# Side-chain swaps in a minibinder for a MoaD/ThiS family protein

The target is a MoaD/ThiS family protein from Actinomycetota.

Target sequence: MAAQMKTGEGLVRVEFFGPFREFGHRVDLTVPSEVSFEELVSLLEERVGPGFADRAARRNTTFILDSRIVPPQALGEVRVCPGDRAAFALLVGGG

Starting binder: SEEEEDRRAIRVARRVARRQDPRYRDFLRRAERLARRAGSSRERAQYLAAAAIIFMYLAEEAGLEEDARELQRFLGRLLRRIQ

Predicted structure:
Amino acid sequence: MAAQMKTGEGLVRVEFFGPFREFGHRVDLTVPSEVSFEELVSLLEERVGPGFADRAARRNTTFILDSRIVPPQALGEVRVCPGDRAAFALLVGGG
Amino acid sequence: SEEEEDRRAIRVARRVARRQDPRYRDFLRRAERLARRAGSSRERAQYLAAAAIIFMYLAEEAGLEEDARELQRFLGRLLRRIQ
């Protein structure tokens, strides 16, 4: 790849907070078009290593898309598009 | 009042953001703007809760225990508004 990547417009920036810090602070994923939440999690596990999908599937996982919490019941409707910013966090002790 | 509680949450997040990478100040400003323009208490809570979670963990990492606990309490109330 050249130092100047034109595919930067197709990036999804994903940040990790709390216990998700074990996978790093931030990952930039190249996506060809919109992806579902499940596809995003699969891509992230390939990038950051085994155990990510299991962590992300936990009941107390909080997903943030474009500065807004996505309720668990809405995760199946999520579409993550190139240029979006996402984050993963975990609520310890419930809420 | 709900507005007073939301303002307090933002104030705590701002205090935490001053000790962080400047991009987190920009993130907080964006969250505040989106929350202000939201059409319902529920939608406003979605933006504020995202900010509360992020700044709660940033406060923990910075050793700001009282700020983290306060943000955790705000987060609990915000999550109830989302449901």

Every structure here, and every verdict on whether a swap strengthens, weakens or maintains binding, comes from computation rather than measurement.

## Phe27→Ser/Ala49→Phe/Tyr57→Leu

What happens when the binder gives up rings at 27 and 57 and acquires one at 49?

Result: A large predicted loss. Originally, Phe27 in helix 2 rests on target Ser67. In helix 3, Ala49 meets target Ile69, while Tyr57 covers target Phe17, Gly18 and Pro19 and hydrogen-bonds to the Leu90 backbone. The mutant cannot be placed reliably, so lost ring surface and crowding at 49 are only possible explanations.

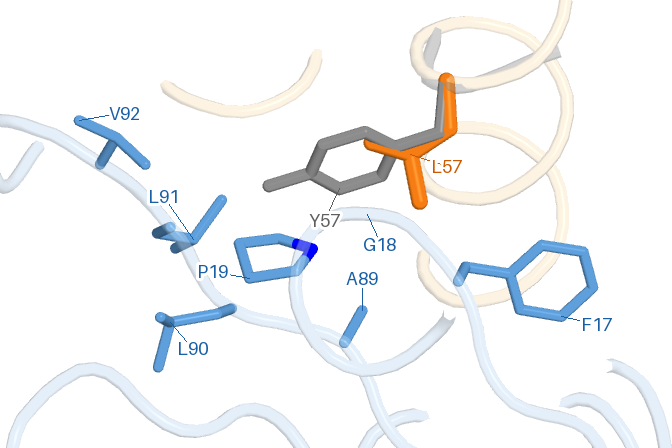
Tyr57→Leu overlaid near target Phe17, Pro19 and Leu90, with the old side chain gray, the new one orange and target residues blue. Throughout, dashed lines are the polar contacts of just the one model drawn; the text goes by what most predictions agree on, which may be fewer bonds.

## Tyr47→Trp/Ala49→Pro

How does helix 3 respond to a larger ring and a proline?

Result: The mutant ranks far worse. Trp47 keeps tyrosine's contact with target Ser67 but loses Arg68. Pro49 still meets target Ile69, yet binder Gln46 loses its hydrogen bonds to that residue's backbone, and binder Arg23 its salt bridge to target Glu15. Proline lacks a backbone NH and may distort the helix.

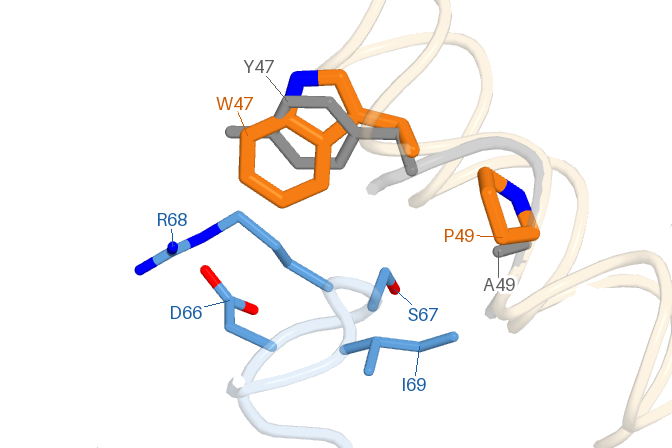
Tyr47→Trp/Ala49→Pro beside target Ser67, Arg68 and Ile69.

## Phe27→Leu/Leu34→Asp

What do a smaller hydrophobe and an acid do in helix 2?

Result: Predicted affinity falls. Phe27 leaned on target Ser67 and Leu34 grazed it, but neither replacement keeps steady contact with the target. Leucine may lack the ring's reach.

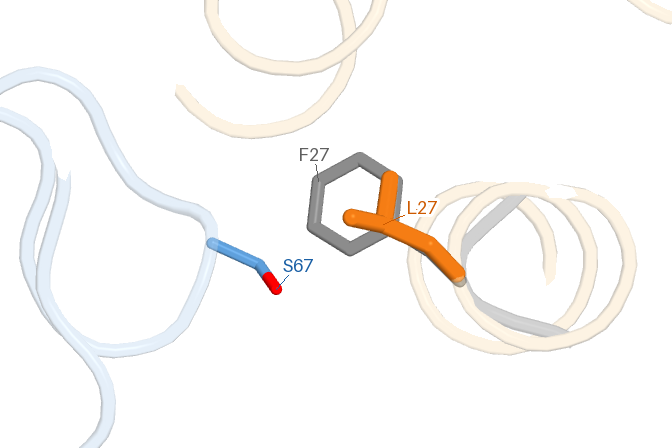
Phe27→Leu with target Ser67.

## Tyr24→Asn/Arg42→Tyr/Ala49→Glu

Do these swaps across helices 2 and 3 help or hurt?

Result: They are expected to hurt badly. The binder settles differently: position 24 leaves target Phe17 and merely brushes Ile69, position 42 loses its faint contact with target Pro71, and Glu49 trades target Ile69 for a hydrogen bond to the Gly18 backbone. Polar groups at formerly nonpolar contacts may disfavor the original arrangement.

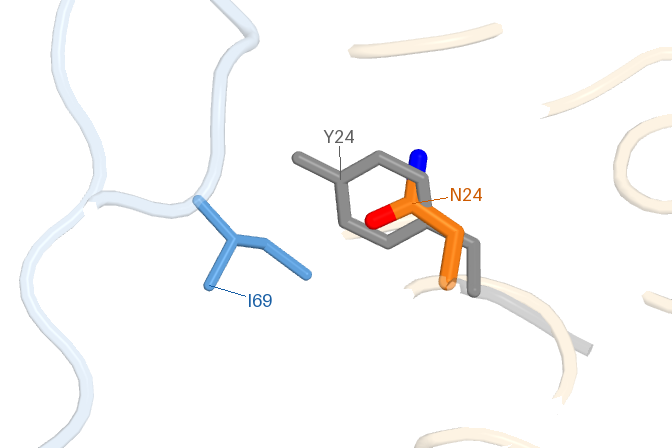
Tyr24→Asn in an overlay of the two binders, with target Ile69.

## Arg30→Tyr/Glu43→Val

What follows when two charged binder residues become neutral?

Result: This mutant ranks worse. Tyr30 lies against target Ser67, replacing arginine's hydrogen bond with simple packing. Val43, like the glutamate, only skims target Arg68. The Arg23 salt bridge and one Gln46 hydrogen bond also disappear, so weaker polar pairing may explain the decline.

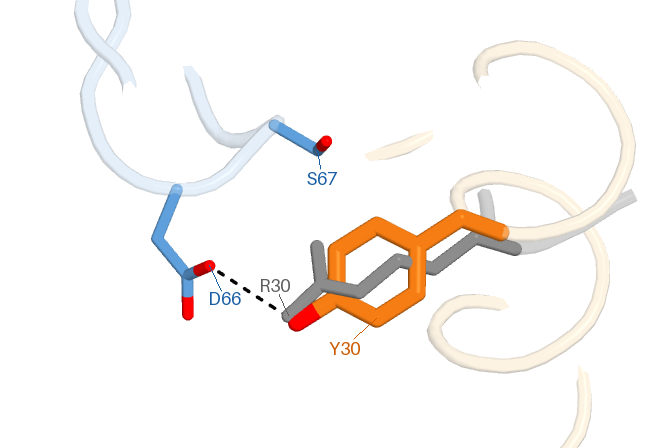
Arg30→Tyr beside target Asp66 and Ser67.

## Tyr47→Met/Ile53→Tyr/Glu61→Trp

How does a redistribution of rings along helix 3 fare?

Result: Predicted affinity drops steeply. In the starting design, Tyr47 lies across target Ser67 and Arg68, Ile53 fits against target Thr62 and Ala89, and Glu61 forms a salt bridge with target Arg21. No dependable complex emerges for the mutant, whose swaps disturb shape and charge together.

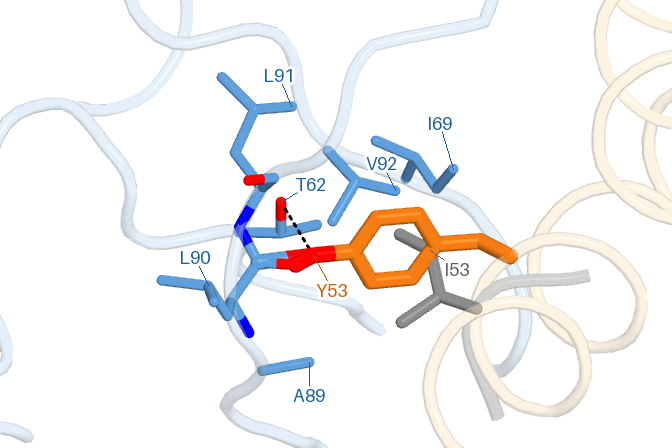
Ile53→Tyr near target Thr62, Ile69 and Ala89.

## Arg23→Asp/Ala50→Gln

What comes of a charge reversal in helix 2 and a longer side chain in helix 3?

Result: The predicted loss is large. Arg23 paired with target Glu15, which aspartate could repel. Ala50 nestled against target Ile64 and Arg68, where glutamine may not fit. Both ideas are inferences, since the mutant's placement is uncertain.

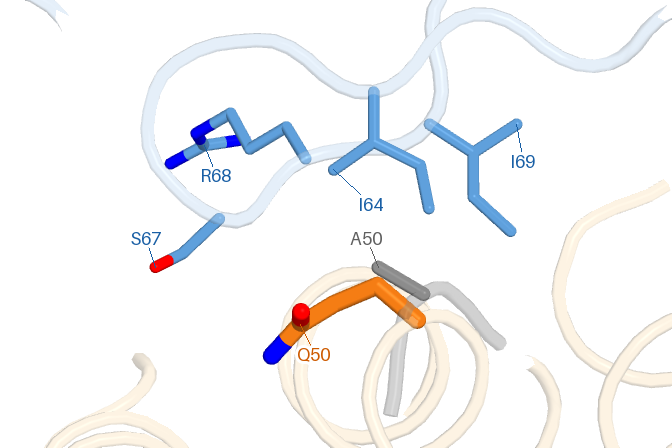
Ala50→Gln among target Ile64, Ser67, Arg68 and Ile69.

## Tyr57→Phe/Glu61→Trp

What if helix 3 sheds a hydroxyl and exchanges an acid for a ring?

Result: The pair ranks much worse, with no trustworthy binding arrangement. Phe57 cannot make tyrosine's hydrogen bond to the target Leu90 backbone, and Trp61 cannot form a salt bridge with target Arg21. This mutant alone does not separate the two effects.

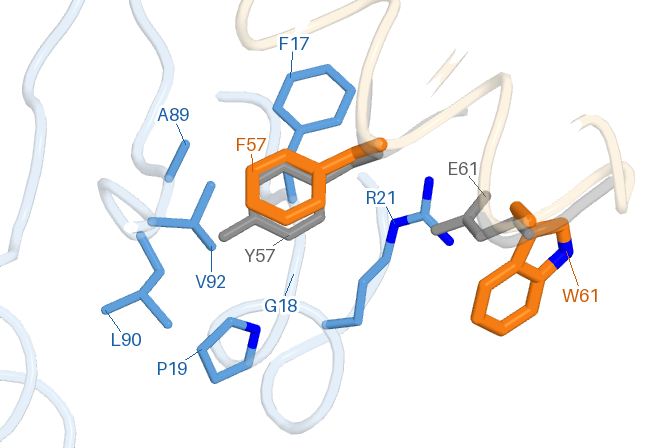
Tyr57→Phe/Glu61→Trp near target Phe17, Pro19, Arg21 and Leu90.

## Leu34→Lys/Tyr57→Phe/Gln72→Arg

How does Phe57 fare alongside new positive charges in helices 2 and 4?

Result: A predicted gain, and this mutant becomes the working design. Lys34 hydrogen-bonds to the target Asp66 backbone. Phe57 retains target Phe17, Gly18 and Pro19 and adds Ala89, while position 72 loses its light touch on target Val92. The hydroxyl at 57 appears dispensable, casting suspicion on Trp61 in the previous mutant.

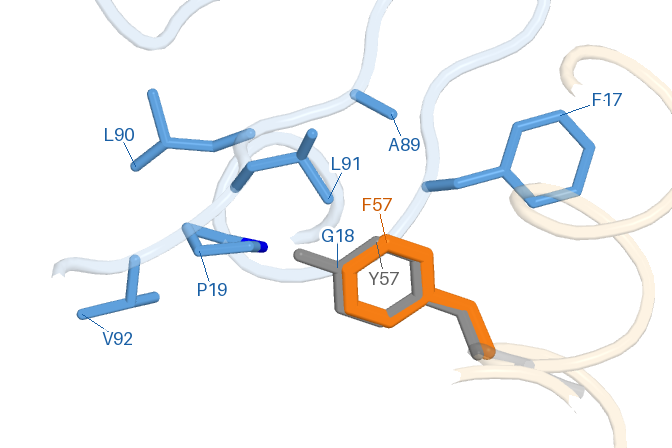
Tyr57→Phe among target Phe17, Gly18, Pro19 and Ala89.

## Arg23→Trp/Met56→Ile

What is the effect of a bulky ring at 23 and a branched side chain at 56?

Result: Predicted affinity falls sharply. Trp23 replaces the salt bridge to target Glu15 with packing against Glu15 and Arg85. Position 56 has no steady target contact before or after. Binder Ala49 and Phe57 lose target Ile69 and Pro19 respectively, suggesting that helix 3 sits less snugly.

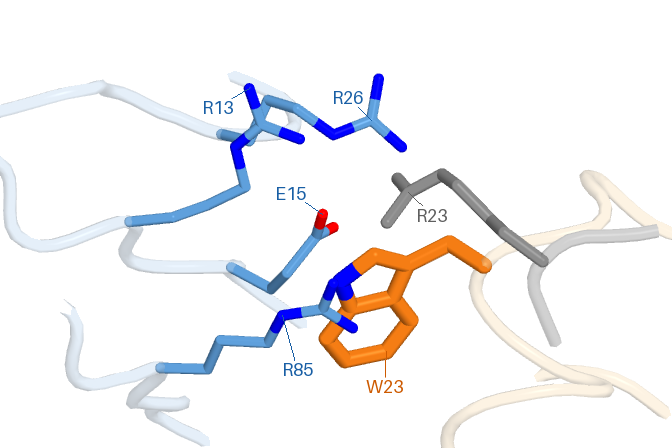
Arg23→Trp among target Arg13, Glu15, Arg26 and Arg85.

## Arg23→Ser/Ala49→Gly

What does trimming two binder side chains do?

Result: The mutant ranks better and takes over as the working design. Ser23 gives up the salt bridge to target Glu15 but also escapes repulsion from target Arg26. Gly49 only brushes target Ile69. Binder Tyr24 moves from target Phe17 to hydrogen-bond with Glu15, and binder Ala50 and Phe57 add target Ser67 and Leu91, though Lys34 and Gln46 each lose a hydrogen bond. Less bulk may let the helices settle more comfortably.

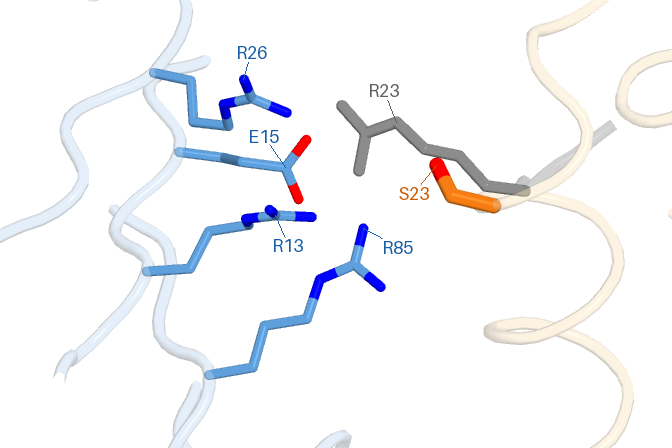
Arg23→Ser among target Arg13, Glu15, Arg26 and Arg85.

## Ile54→Thr/Phe57→Leu

How do smaller side chains on neighboring turns of helix 3 perform?

Result: They are expected to hurt considerably. Both still touch target Phe17, but Thr54 loses target Ile64, and Leu57 loses target Gly18 and Leu91. A hydroxyl on this nonpolar patch, together with thinner coverage, may outweigh a new salt bridge from binder Lys34 to target Asp66.

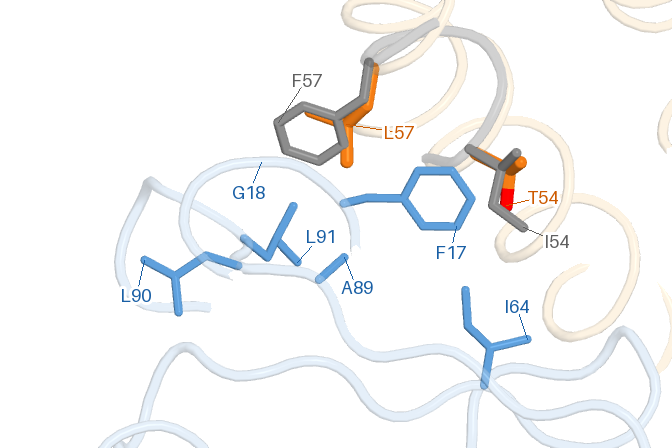
Ile54→Thr/Phe57→Leu near target Phe17, Gly18, Ile64 and Leu91.

## Tyr24→Met/Ile54→Val

What about a flexible side chain at 24 and a shorter one at 54?

Result: Predicted affinity rises, and both swaps enter the working design. Met24 leaves tyrosine's partner, target Glu15, for Phe17. Val54 keeps target Phe17 while releasing Ile64, and binder Ser23 now hydrogen-bonds to target Arg13 and Arg85. Valine resembles threonine in size, so the previous loss may reflect polarity or Leu57 rather than shortening at 54.

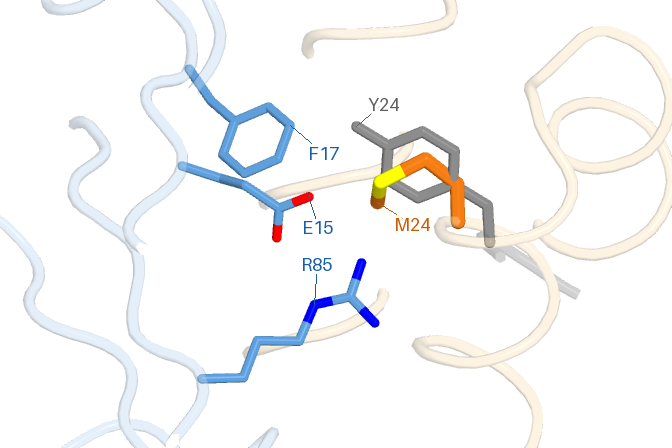
Tyr24→Met beside target Glu15, Phe17 and Arg85.

## Ser23→Gln/Met24→Ile/Phe57→Met

How do a longer polar residue and two different hydrophobes compare with the working design?

Result: A large predicted loss. Gln23 keeps a hydrogen bond to target Arg13 but exchanges Arg85 for Arg26. Ile24 stays on target Phe17, while Met57 gains target Ala89 and loses Gly18 and Pro19. Binder Arg30 loses its salt bridge to target Asp66 and approaches the like-charged Arg85, suggesting an unfavorable shift of helix 2.

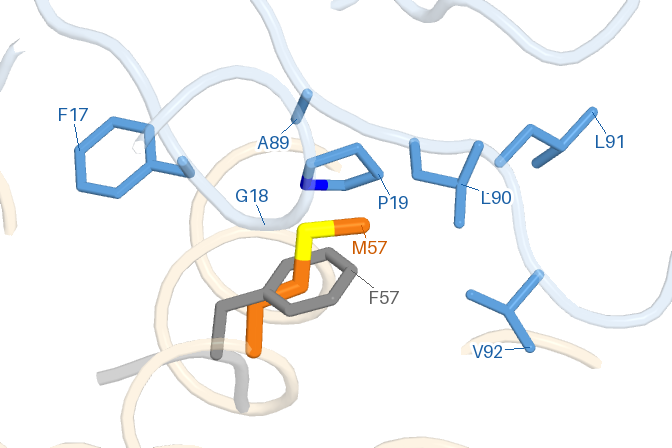
Phe57→Met among target Phe17, Pro19, Ala89 and Leu90.

## Glu43→Lys/Leu58→Asp/Leu79→Val

What happens when helix 3's charges change and a helix 4 leucine shrinks?

Result: The mutant ranks far worse. Glu43 had formed a salt bridge with target Arg68, which Lys43 cannot maintain. Asp58 leaves target Phe17 to pair with Arg21, Val79 loses target Leu91, and Ser23's hydrogen bonds vanish. The new salt bridge seems poor compensation.

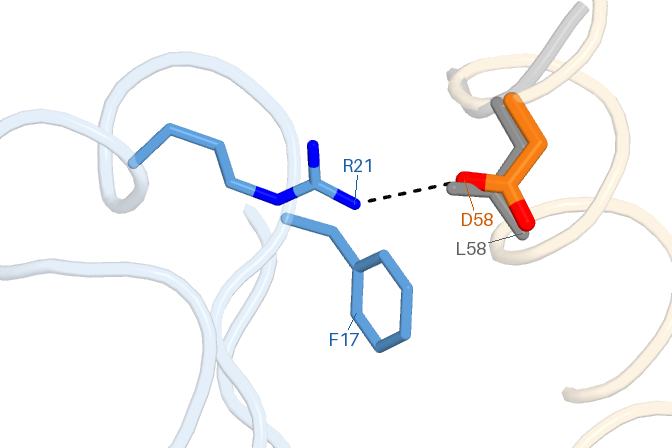
Leu58→Asp with target Phe17 and Arg21.

## Arg30→Asn/Phe57→Ile

What do an amide at 30 and a branched hydrophobe at 57 bring?

Result: Predicted affinity is essentially unchanged, and the working design stays. Asn30 replaces the salt bridge to target Asp66 with hydrogen bonds to Asp66 and Ser67. Ile57 touches only target Phe17, while binder Gln46 regains a hydrogen bond to the target Ile69 backbone. These changes may offset each other, but a ring at 57 appears not to be essential.

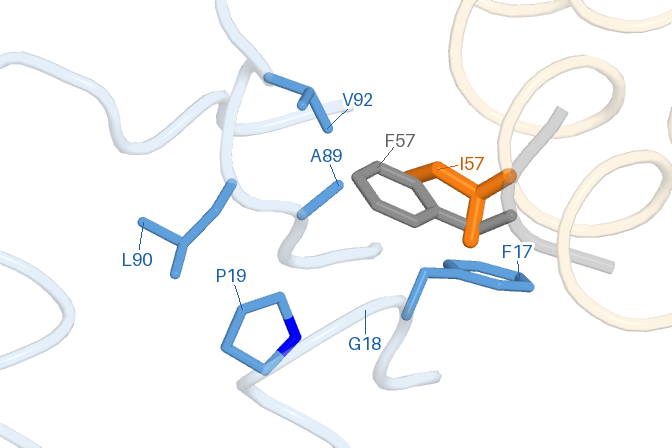
Phe57→Ile near target Phe17, Gly18, Pro19 and Leu90.

## Glu61→Asp/Arg72→Lys/Leu79→Glu

How do two charge-preserving swaps combine with a new acid in helix 4?

Result: Predicted affinity falls a long way. Asp61 keeps the salt bridge to target Arg21, and Lys72 meets target Val92 more fully than arginine did. However, Glu79 loses target Leu91, and binder Phe57 slips off target Pro19. Replacing a hydrophobic contact with a charge is a plausible cause.

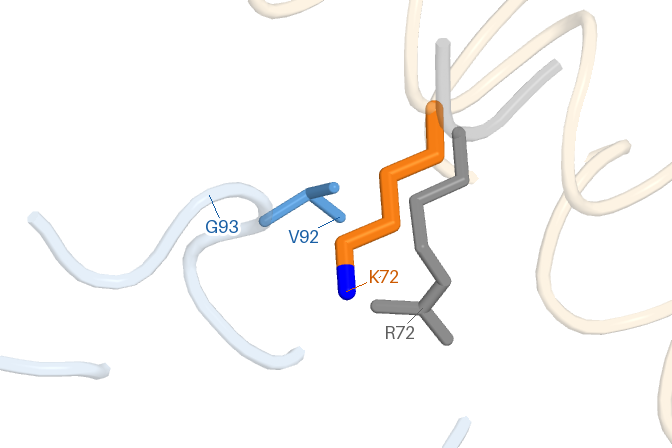
Arg72→Lys beside target Val92 and Gly93.

## Glu43→Asp/Phe57→Leu/Leu79→Glu

How does Glu79 fare with a shorter acid at 43 and leucine at 57?

Result: This combination ranks much worse. Asp43 preserves the salt bridge to target Arg68 but not the packing against it. Leu57 exchanges target Pro19 and Leu90 for Leu91, which Glu79 again fails to engage. The repeated losses implicate Glu79 and Leu57 without isolating either.

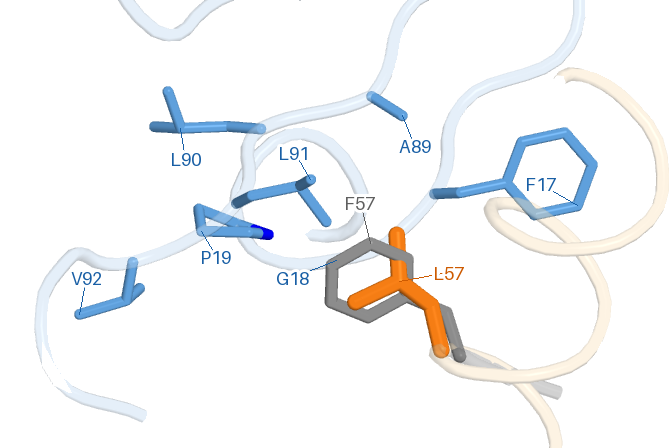
Phe57→Leu among target Phe17, Gly18, Pro19 and Leu91.

## Tyr47→His/Val54→Trp

What follows from a smaller ring at 47 and a large one at 54?

Result: A heavy predicted loss. Tyr47 covered target Ser67 and Arg68, and Val54 fitted against target Phe17. The mutant yields no reliable complex. Tryptophan may overfill a space that accepts valine or isoleucine, and histidine may cover too little.

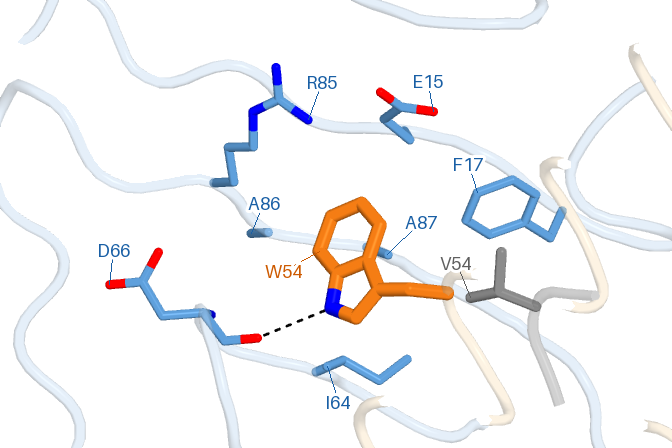
Val54→Trp near target Phe17, Ile64 and Arg85.

## What the target asks of a binder

The best design carries Arg23→Ser/Tyr24→Met/Leu34→Lys/Ala49→Gly/Ile54→Val/Tyr57→Phe/Gln72→Arg. It ranks far better than the start, and its interface is predicted with confidence.

Final binder: SEEEEDRRAIRVARRVARRQDPSMRDFLRRAERKARRAGSSRERAQYLGAAAIVFMFLAEEAGLEEDARELRRFLGRLLRRIQ

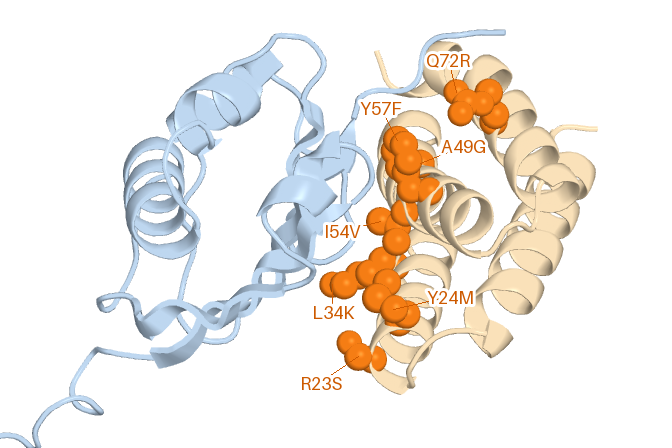
The final complex, with the target pale blue, the binder pale orange and side chains that differ from the start as orange spheres.

Because swaps always came in groups, preferences at single positions remain inferences. The predictions favor a nonpolar cluster around target Phe17: binder Met24, compact Val54, Leu58 and Phe57, with isoleucine tolerated at 57 alongside Asn30. Binder Ile53 and Leu79 extend the hydrophobic contact to target Ile69 and Leu91.

At the target loop from Asp66 to Ile69, they favor binder rings Phe27 and Tyr47, small residues at 49 and 50, and Gln46, which hydrogen-bonds backbone to backbone with target Ile69. Polar partners complete the interface: binder Ser23 with target Arg13 and Arg85, Arg30 with target Asp66, Glu43 with target Arg68, and Glu61 with target Arg21.

The predictions argue against bulk at binder positions 49, 50, 53 and 54, proline within helix 3, tryptophan at 23 or 61, leucine at 57, and polar or charged replacements at 54, 58 and 79.